A lone tryptophan sits on a helix of the target, a toxin from Nitrosomonadaceae, with aliphatic side chains around it and charged ones at the edges of the patch. A 64-residue minibinder is modelled against this surface. All the structures and outcomes described here are computed predictions, and none comes from an experiment.

Target sequence: MPAIYKRPLAQEDLIEIWEYIAADSIDRADAFIDIVDDKLRTLATQPGMGRTRDELMAELHSFPVGRYILFYELVTDGIALVRVLHSARDIPAQFAGE

Starting binder sequence: MRWFIEPEKERDGDRLHLRFYLVPLDGSSEPRLVGEVTAELRDPDEENEVKFAALRAVYREAAQ

Here is the predicted structure of the unmutated complex.
């Protein structure tokens, strides 16, 4: 199975999202993480399933999960999750280098 | 929820020690220690996964 990495900002995004959902239901929050992890396994074997986002960052791809978007990049031995952002956010601003 | 869990990390080589404090959102009381975990990390990349798993368990216990 190809490697699946999570960059530091993606880890922070997942914690924030988990806490937000958990305020309503911890079970639903855990379910969301399971869905993300399952999708990452699929994307690692079929990285072309996601939309190319080279306009944001070279070799970046995106794939939606509910109201959130997974942003991942292709790496030598698999994929790396870069960010997980709510679809209503100003996406280009998140990649502008601050 | 009217509170959140604040983790505090302490790292000594491969040993990770985490303390988890319950913090009221309105500041009505001081943070209270509600969980602790010690783990030996086999891989530096393991830290975030251990922290996230422990955080979720502490939230579940505190919400009961």
């Amino acid at each position: 199975m190809p490697a699946i990495y999570k960059r530091p900002l993606a880890q922070e995004d997942l914690i924030e999202i988990w806490e937000y959902i958990a305020a309503d239901s911890i079970d639903r929050a855990d379910a969301f993480i399971d869905i993300v992890d399952d999708k990452l396994r699929t994307l690692a074997t079929q990285p072309g399933m996601g939309r190319t986002r080279d306009e944001l960052m070279a070799e970046l791809h995106s794939f939606p999960v509910g109201r959130y978007i997974l942003f991942y990049e292709l790496v030598t031995d698999g994929i790396a999750l870069v960010r997980v952002l709510h679809s209503a956010r100003d996406i280009p601003a998140q990649f502008a280098g601050e | 929820m009217r509170w959140f869990i604040e983790p505090e990390k302490e790292r000594d080589g491969d040993r990770l020690h985490l303390r988890f404090y319950l913090v009221p959102l309105d500041g009505s009381s001081e943070p209270r220690l509600v969980g602790e975990v010690t783990a030996e990390l086999r891989d530096p990349d393991e830290e975030n996964e251990v922290k996230f798993a422990a955080l979720r368990a502490v939230y579940r216990e505190a919400a009961q």

The starting binder meets the target mainly through one helix. Its F52 rests against target L14, I15, W18 and I33, while its R56 and Y59 both lean on W18, the former pairing with target D30 and the latter hydrogen bonding to target E19. Each candidate makes substitutions in the incumbent, the best binder so far, and is judged against it.

The first candidate, M1L/A63G, comes out behind in the prediction. In a binder loop, M1 lies against target A22 and A23, whereas leucine keeps only A23, with a hydrogen bond between the backbones. On the binder helix, glycine gives up A63's faint contact with target I26. Lost packing or a more flexible helix could be responsible, and the starting design remains the incumbent.

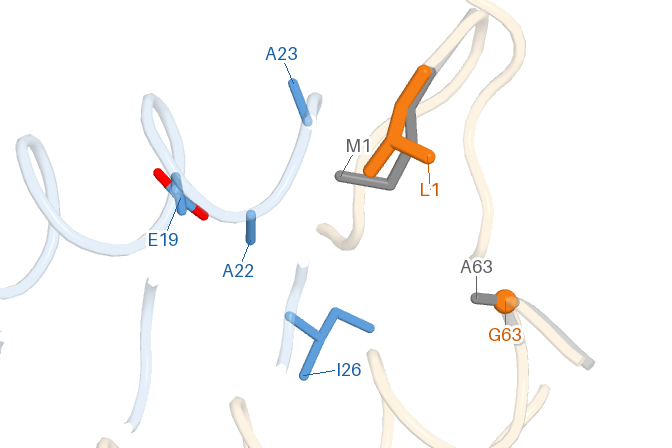
M1L/A63G near target A22, A23 and I26, with old side chains in gray, new ones in orange and target residues in blue. The close-ups each come from a single predicted structure, whose polar contacts are dashed; some don't hold up in repeat predictions, and the text doesn't count them.

With E49F/Y59I/R60Y, predicted affinity falls sharply. These helix substitutions remove the groups that link binder E49 to target K6, binder Y59 to target E19, and binder R60 to target D27 and D30. The candidate cannot be placed reliably on the target, so its new contacts are unknown and the cost cannot be assigned to one position.

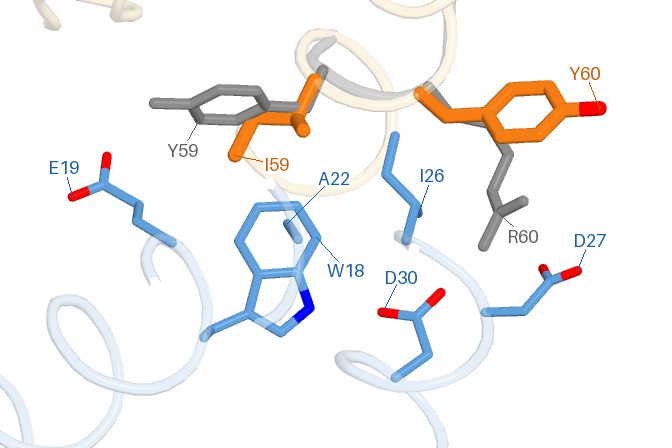
Y59I/R60Y overlaid on the incumbent's pose, with target W18, E19, I26, D27 and D30.

E49M/R56K ranks far worse. Methionine exchanges the salt bridge to target K6 for a glancing contact with Q11. Lysine still lies against target W18 but lacks arginine's salt bridge to D30. Keeping a positive charge does not guarantee keeping an ion pair, perhaps because lysine is shorter and has fewer ways to donate hydrogen bonds.

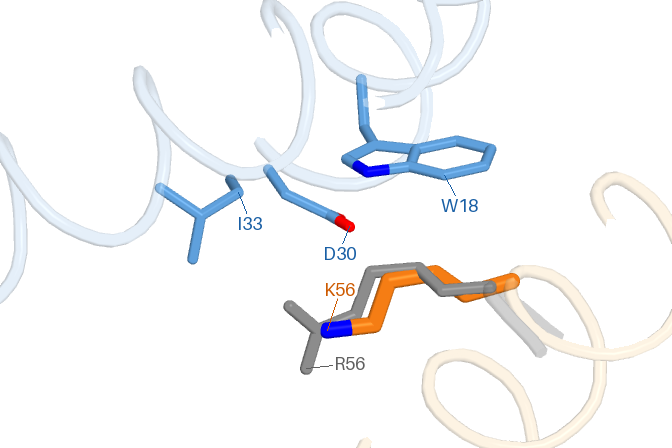
R56K beside target W18, D30 and I33.

M1D/R60Q is predicted to destabilize the complex severely. Aspartate puts a charge where binder M1 meets the nonpolar target A22 and A23, and glutamine removes the charge that binder R60 offers to target D27 and D30. Either could matter, but the model finds no dependable arrangement in which to inspect them.

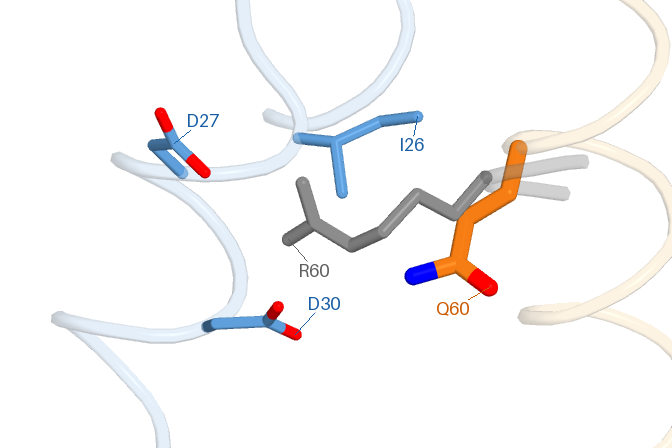
R60Q beside target I26, D27 and D30.

F52M/L55P is expected to hurt a great deal. Methionine replaces the ring seated among target L14, I15, W18 and I33. Binder L55 only grazes target I15 and E19, but proline lacks a backbone amide hydrogen and may distort the helix that presents the main contacts. This remains an inference, since the candidate's placement is uncertain.

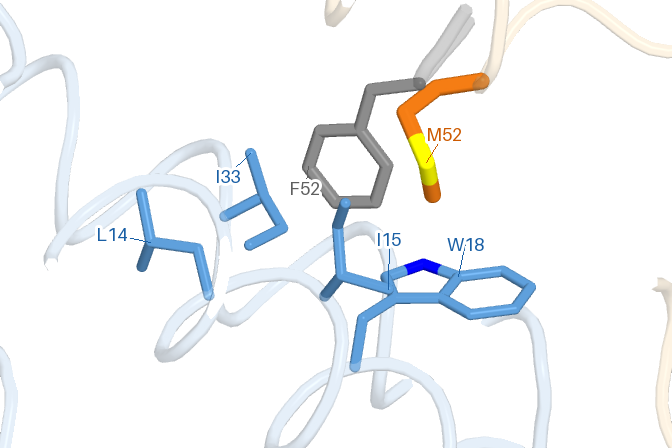
F52M overlaid on the incumbent's pose, among target L14, I15, W18 and I33.

E49G/F52N/Y59V comes out far behind in the prediction, with no trustworthy bound structure. The binder gives up its acidic partner for target K6 along with the aromatic rings against target W18. All the replacements are smaller and less inclined to form a helix, so both packing and helix stability may suffer.

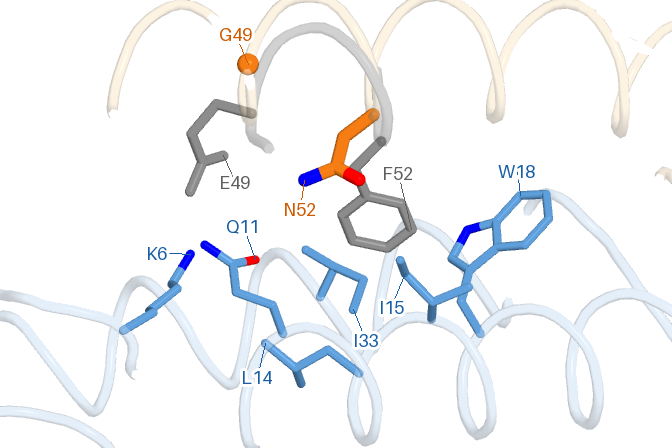
F52N/E49G overlaid on the incumbent's pose, with target K6, L14, I15, W18 and I33.

With P7V/N48L, predicted affinity rises, and this candidate becomes the incumbent. Binder N48 touches only target Q11, while leucine spreads across P8, Q11 and E12, and binder L55 now settles against target E19. Even polar residues have carbon-rich stems that a leucine can cover. Position 7, on a binder strand, makes no lasting contact before or after, though valine could help indirectly by suiting a strand better than proline.

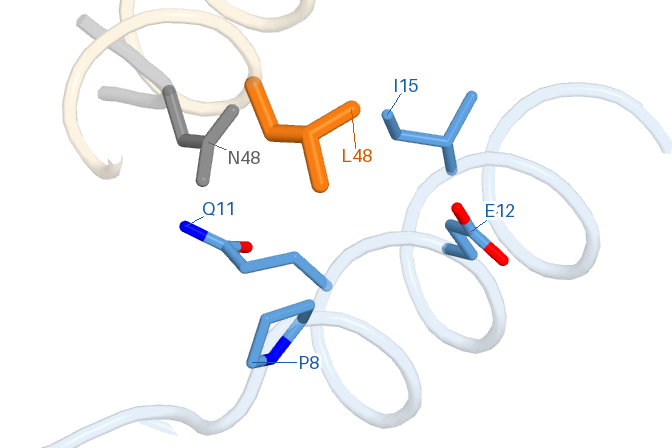
N48L beside target P8, Q11, E12 and I15.

E30P/L48W is predicted to stabilize the complex, and both substitutions are carried forward. Tryptophan covers target K6, Q11, L14 and I15, reaching hydrophobic residues that leucine misses. Binder E49 regains its salt bridge to target K6, although binder M1 loses a backbone hydrogen bond to target A23 and binder L55 leaves target E19. The broad ring is the likelier contributor, as binder loop position 30 has no stable target contact in either form.

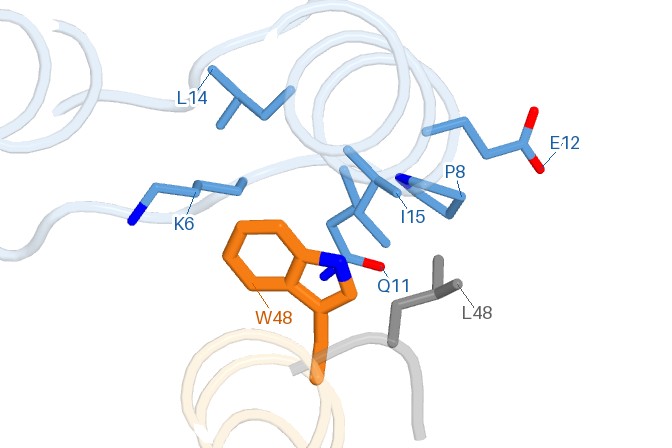
L48W among target K6, P8, Q11, L14 and I15.

D43S/A62L ranks worse and is set aside. Neither binder position, 43 in a loop or 62 on the helix, holds a consistent contact with the target before or after. The contacts do not explain this result.

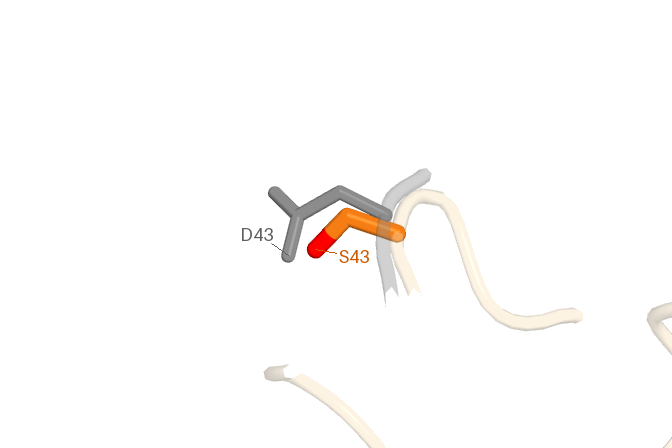
D43S, with no target residue near enough to be drawn.

D43S/K51I/R60L comes out ahead in the prediction and takes over as incumbent. Binder L60 keeps the contact with target I26, a natural partner for leucine, but forgoes the salt bridges to D27 and D30. Binder I51 brushes target Q11 and I15, where lysine brushes only I15, and binder S43 still has no regular partner.

The binder also shifts on the target. Its I5 gains a backbone hydrogen bond to target E19, and its K9 and E47 gain hydrogen bonds to target Q11. In exchange, binder E49 loses its salt bridge to target K6, binder F52 its contact with target I15, and binder Y59 its hydrogen bond to target E19. The benefit may lie in this whole rearrangement, and no single substitution can claim it.

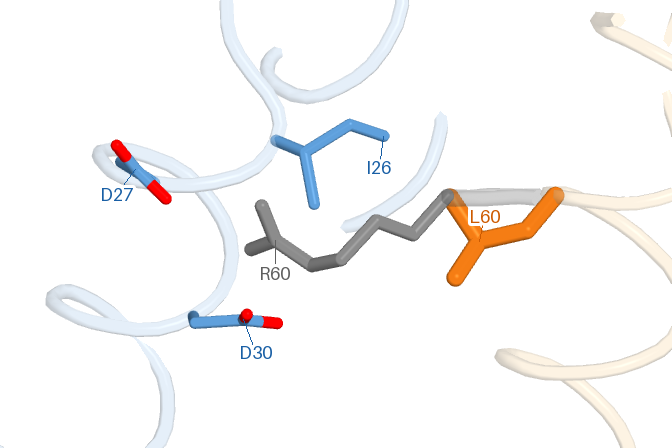
R60L beside target I26, D27 and D30.

I5S/Y59M is expected to hurt badly. On the binder strand, serine keeps the backbone hydrogen bond to target E19 and bonds to it through the side chain as well. Methionine, however, reaches only target W18, whereas tyrosine spans W18, E19, A22 and I26 and hydrogen bonds to the backbone of A23. The bonds from binder K9 and E47 to target Q11 also disappear. These losses seem to outweigh what serine adds.

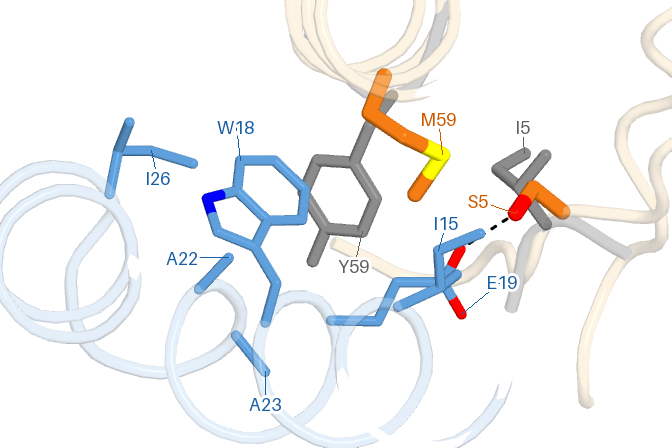
Y59M/I5S with target W18, E19, A22, A23 and I26.

For L55A/L60D, predicted affinity falls steeply, and the model cannot settle on a binding position. Alanine shortens a side chain that rests on target I15. Aspartate replaces the leucine against target I26 and would bring a negative charge near target D27 and D30. Repulsion there could explain why incumbents accommodate arginine or leucine at this position while this candidate fares poorly.

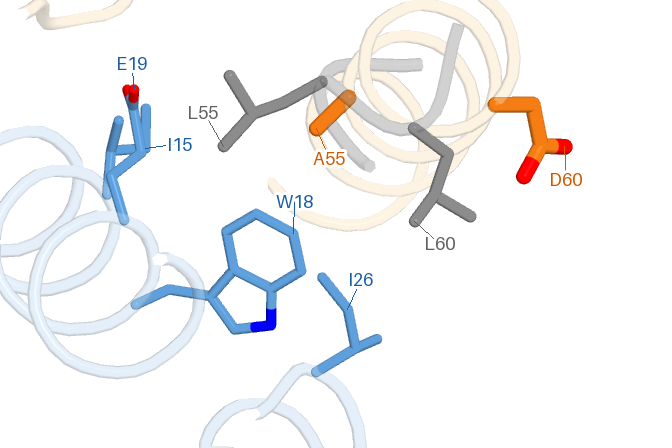
L55A/L60D overlaid on the incumbent's pose, with target I15, W18, E19 and I26.

F52V/R56M ranks far worse. In the incumbent, binder F52 meets target W18 and I33, and binder R56 lies along W18 while pairing with target D30. Valine lacks the ring's reach, and methionine cannot form a salt bridge. No reliable complex emerges, plausibly because both substitutions disturb the packing around the same tryptophan.

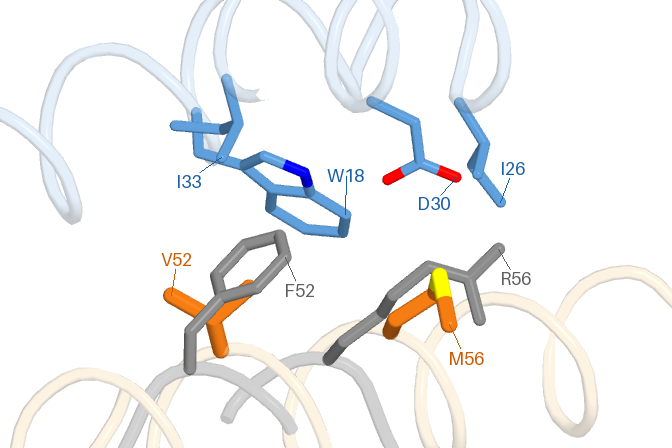
R56M/F52V with target W18, D30 and I33.

I5V/W48N/I51K is predicted to destabilize the complex greatly. Asparagine hydrogen bonds to target Q11 and touches I15 but leaves K6 and L14. Binder V5 loses the backbone bond to target E19, and binder K51 finds no stable partner. The binder shifts, its K9 and E47 releasing target Q11 and its F52 trading target I33 for I15. Renewed contacts from binder L55 and Y59 to target E19 apparently cannot compensate.

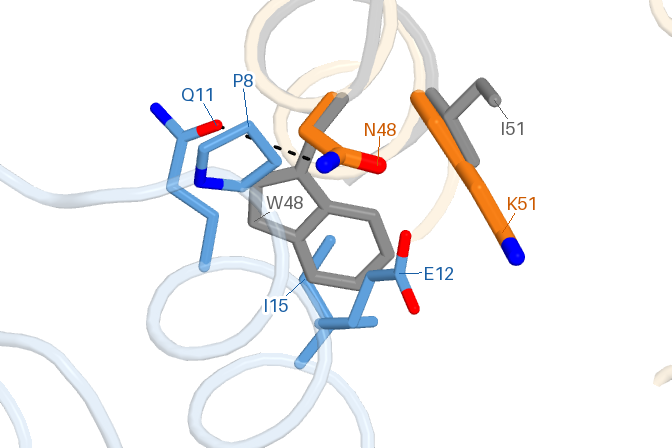
W48N/I51K with the old binder overlaid on the new pose, near target P8, Q11, E12 and I15.

F52E/L55E comes out far behind in the prediction. Glutamates replace the binder's nonpolar contacts with target W18, I33 and I15. Burying carboxylates is costly, and nearby target E19 and D30 may repel them, although the modelled placement is too uncertain to confirm this.

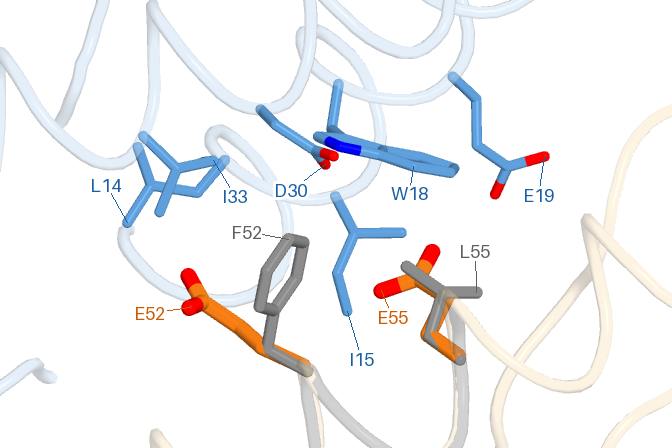
F52E/L55E overlaid on the incumbent's pose, with target I15, W18, E19, D30 and I33.

F4R/I51K is expected to hurt. Position 4 on the binder strand only skims target E19 with either side chain. Lysine at binder position 51 makes fuller contact with target Q11 and I15 than isoleucine does and hydrogen bonds to Q11, but binder K9 and E47 lose their own bonds to that glutamine. A new contact may thus displace more useful ones.

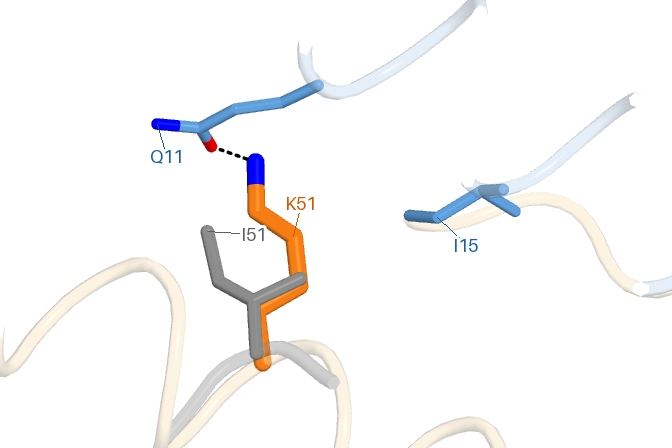
I51K beside target Q11 and I15.

With D45S/E47I, predicted affinity falls a long way. Position 45, early in the binder helix, stays in marginal contact with target I4. Isoleucine cannot reproduce the hydrogen bond from binder E47 to target Q11 and merely grazes that residue. This is the clearest visible loss, though removing the negative charges could also contribute.

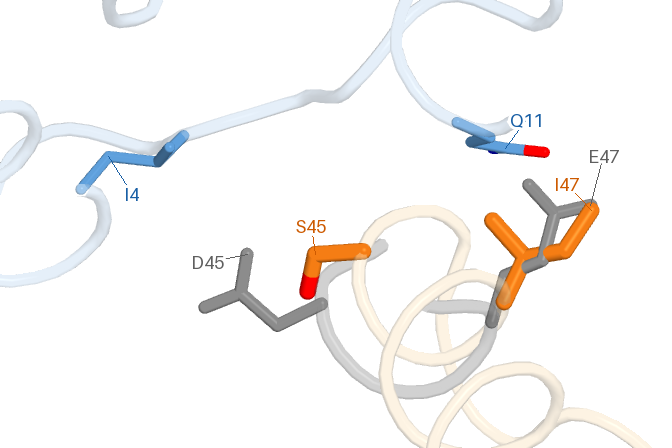
E47I/D45S beside target I4 and Q11.

The best design overall is the incumbent established by D43S/K51I/R60L. It differs from the start by P7V/E30P/D43S/N48W/K51I/R60L, ranks far better than the start, and has a confidently predicted interface.

Final binder sequence: MRWFIEVEKERDGDRLHLRFYLVPLDGSSPPRLVGEVTAELRSPDEEWEVIFAALRAVYLEAAQ

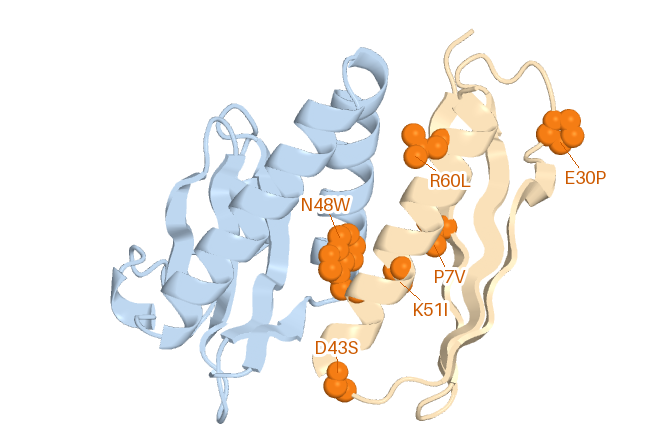
The whole final complex, with the target in pale blue, the binder in pale orange and side chains that differ from the start as orange spheres.

The predictions favor a binder helix that surrounds target W18 with large side chains. Binder F52 supplies a ring against target W18 and I33, binder R56 combines packing with a salt bridge to target D30, and binder Y59 stretches from target W18 to I26 while bonding to the backbone of A23. At binder position 48 they favor a broad hydrophobic group, with tryptophan covering target K6, Q11, L14 and I15. Leucines at binder positions 55 and 60 suit target I15 and I26, and salt bridges from position 60 appear dispensable.

Around this core, the favored design offers target Q11 polar partners in binder K9 and E47, bonds the backbone of binder I5 to target E19, and rests binder V7 and P44 on target I15 and Y5, respectively. The predictions disfavor candidates that shrink the interface aromatics, replace binder R56 or E47, put acids at binder positions 52, 55 or 60, or place proline in the middle of the helix. Because every candidate combines substitutions, these preferences are inferences, best supported where they recur, as with the rings at binder positions 52 and 59.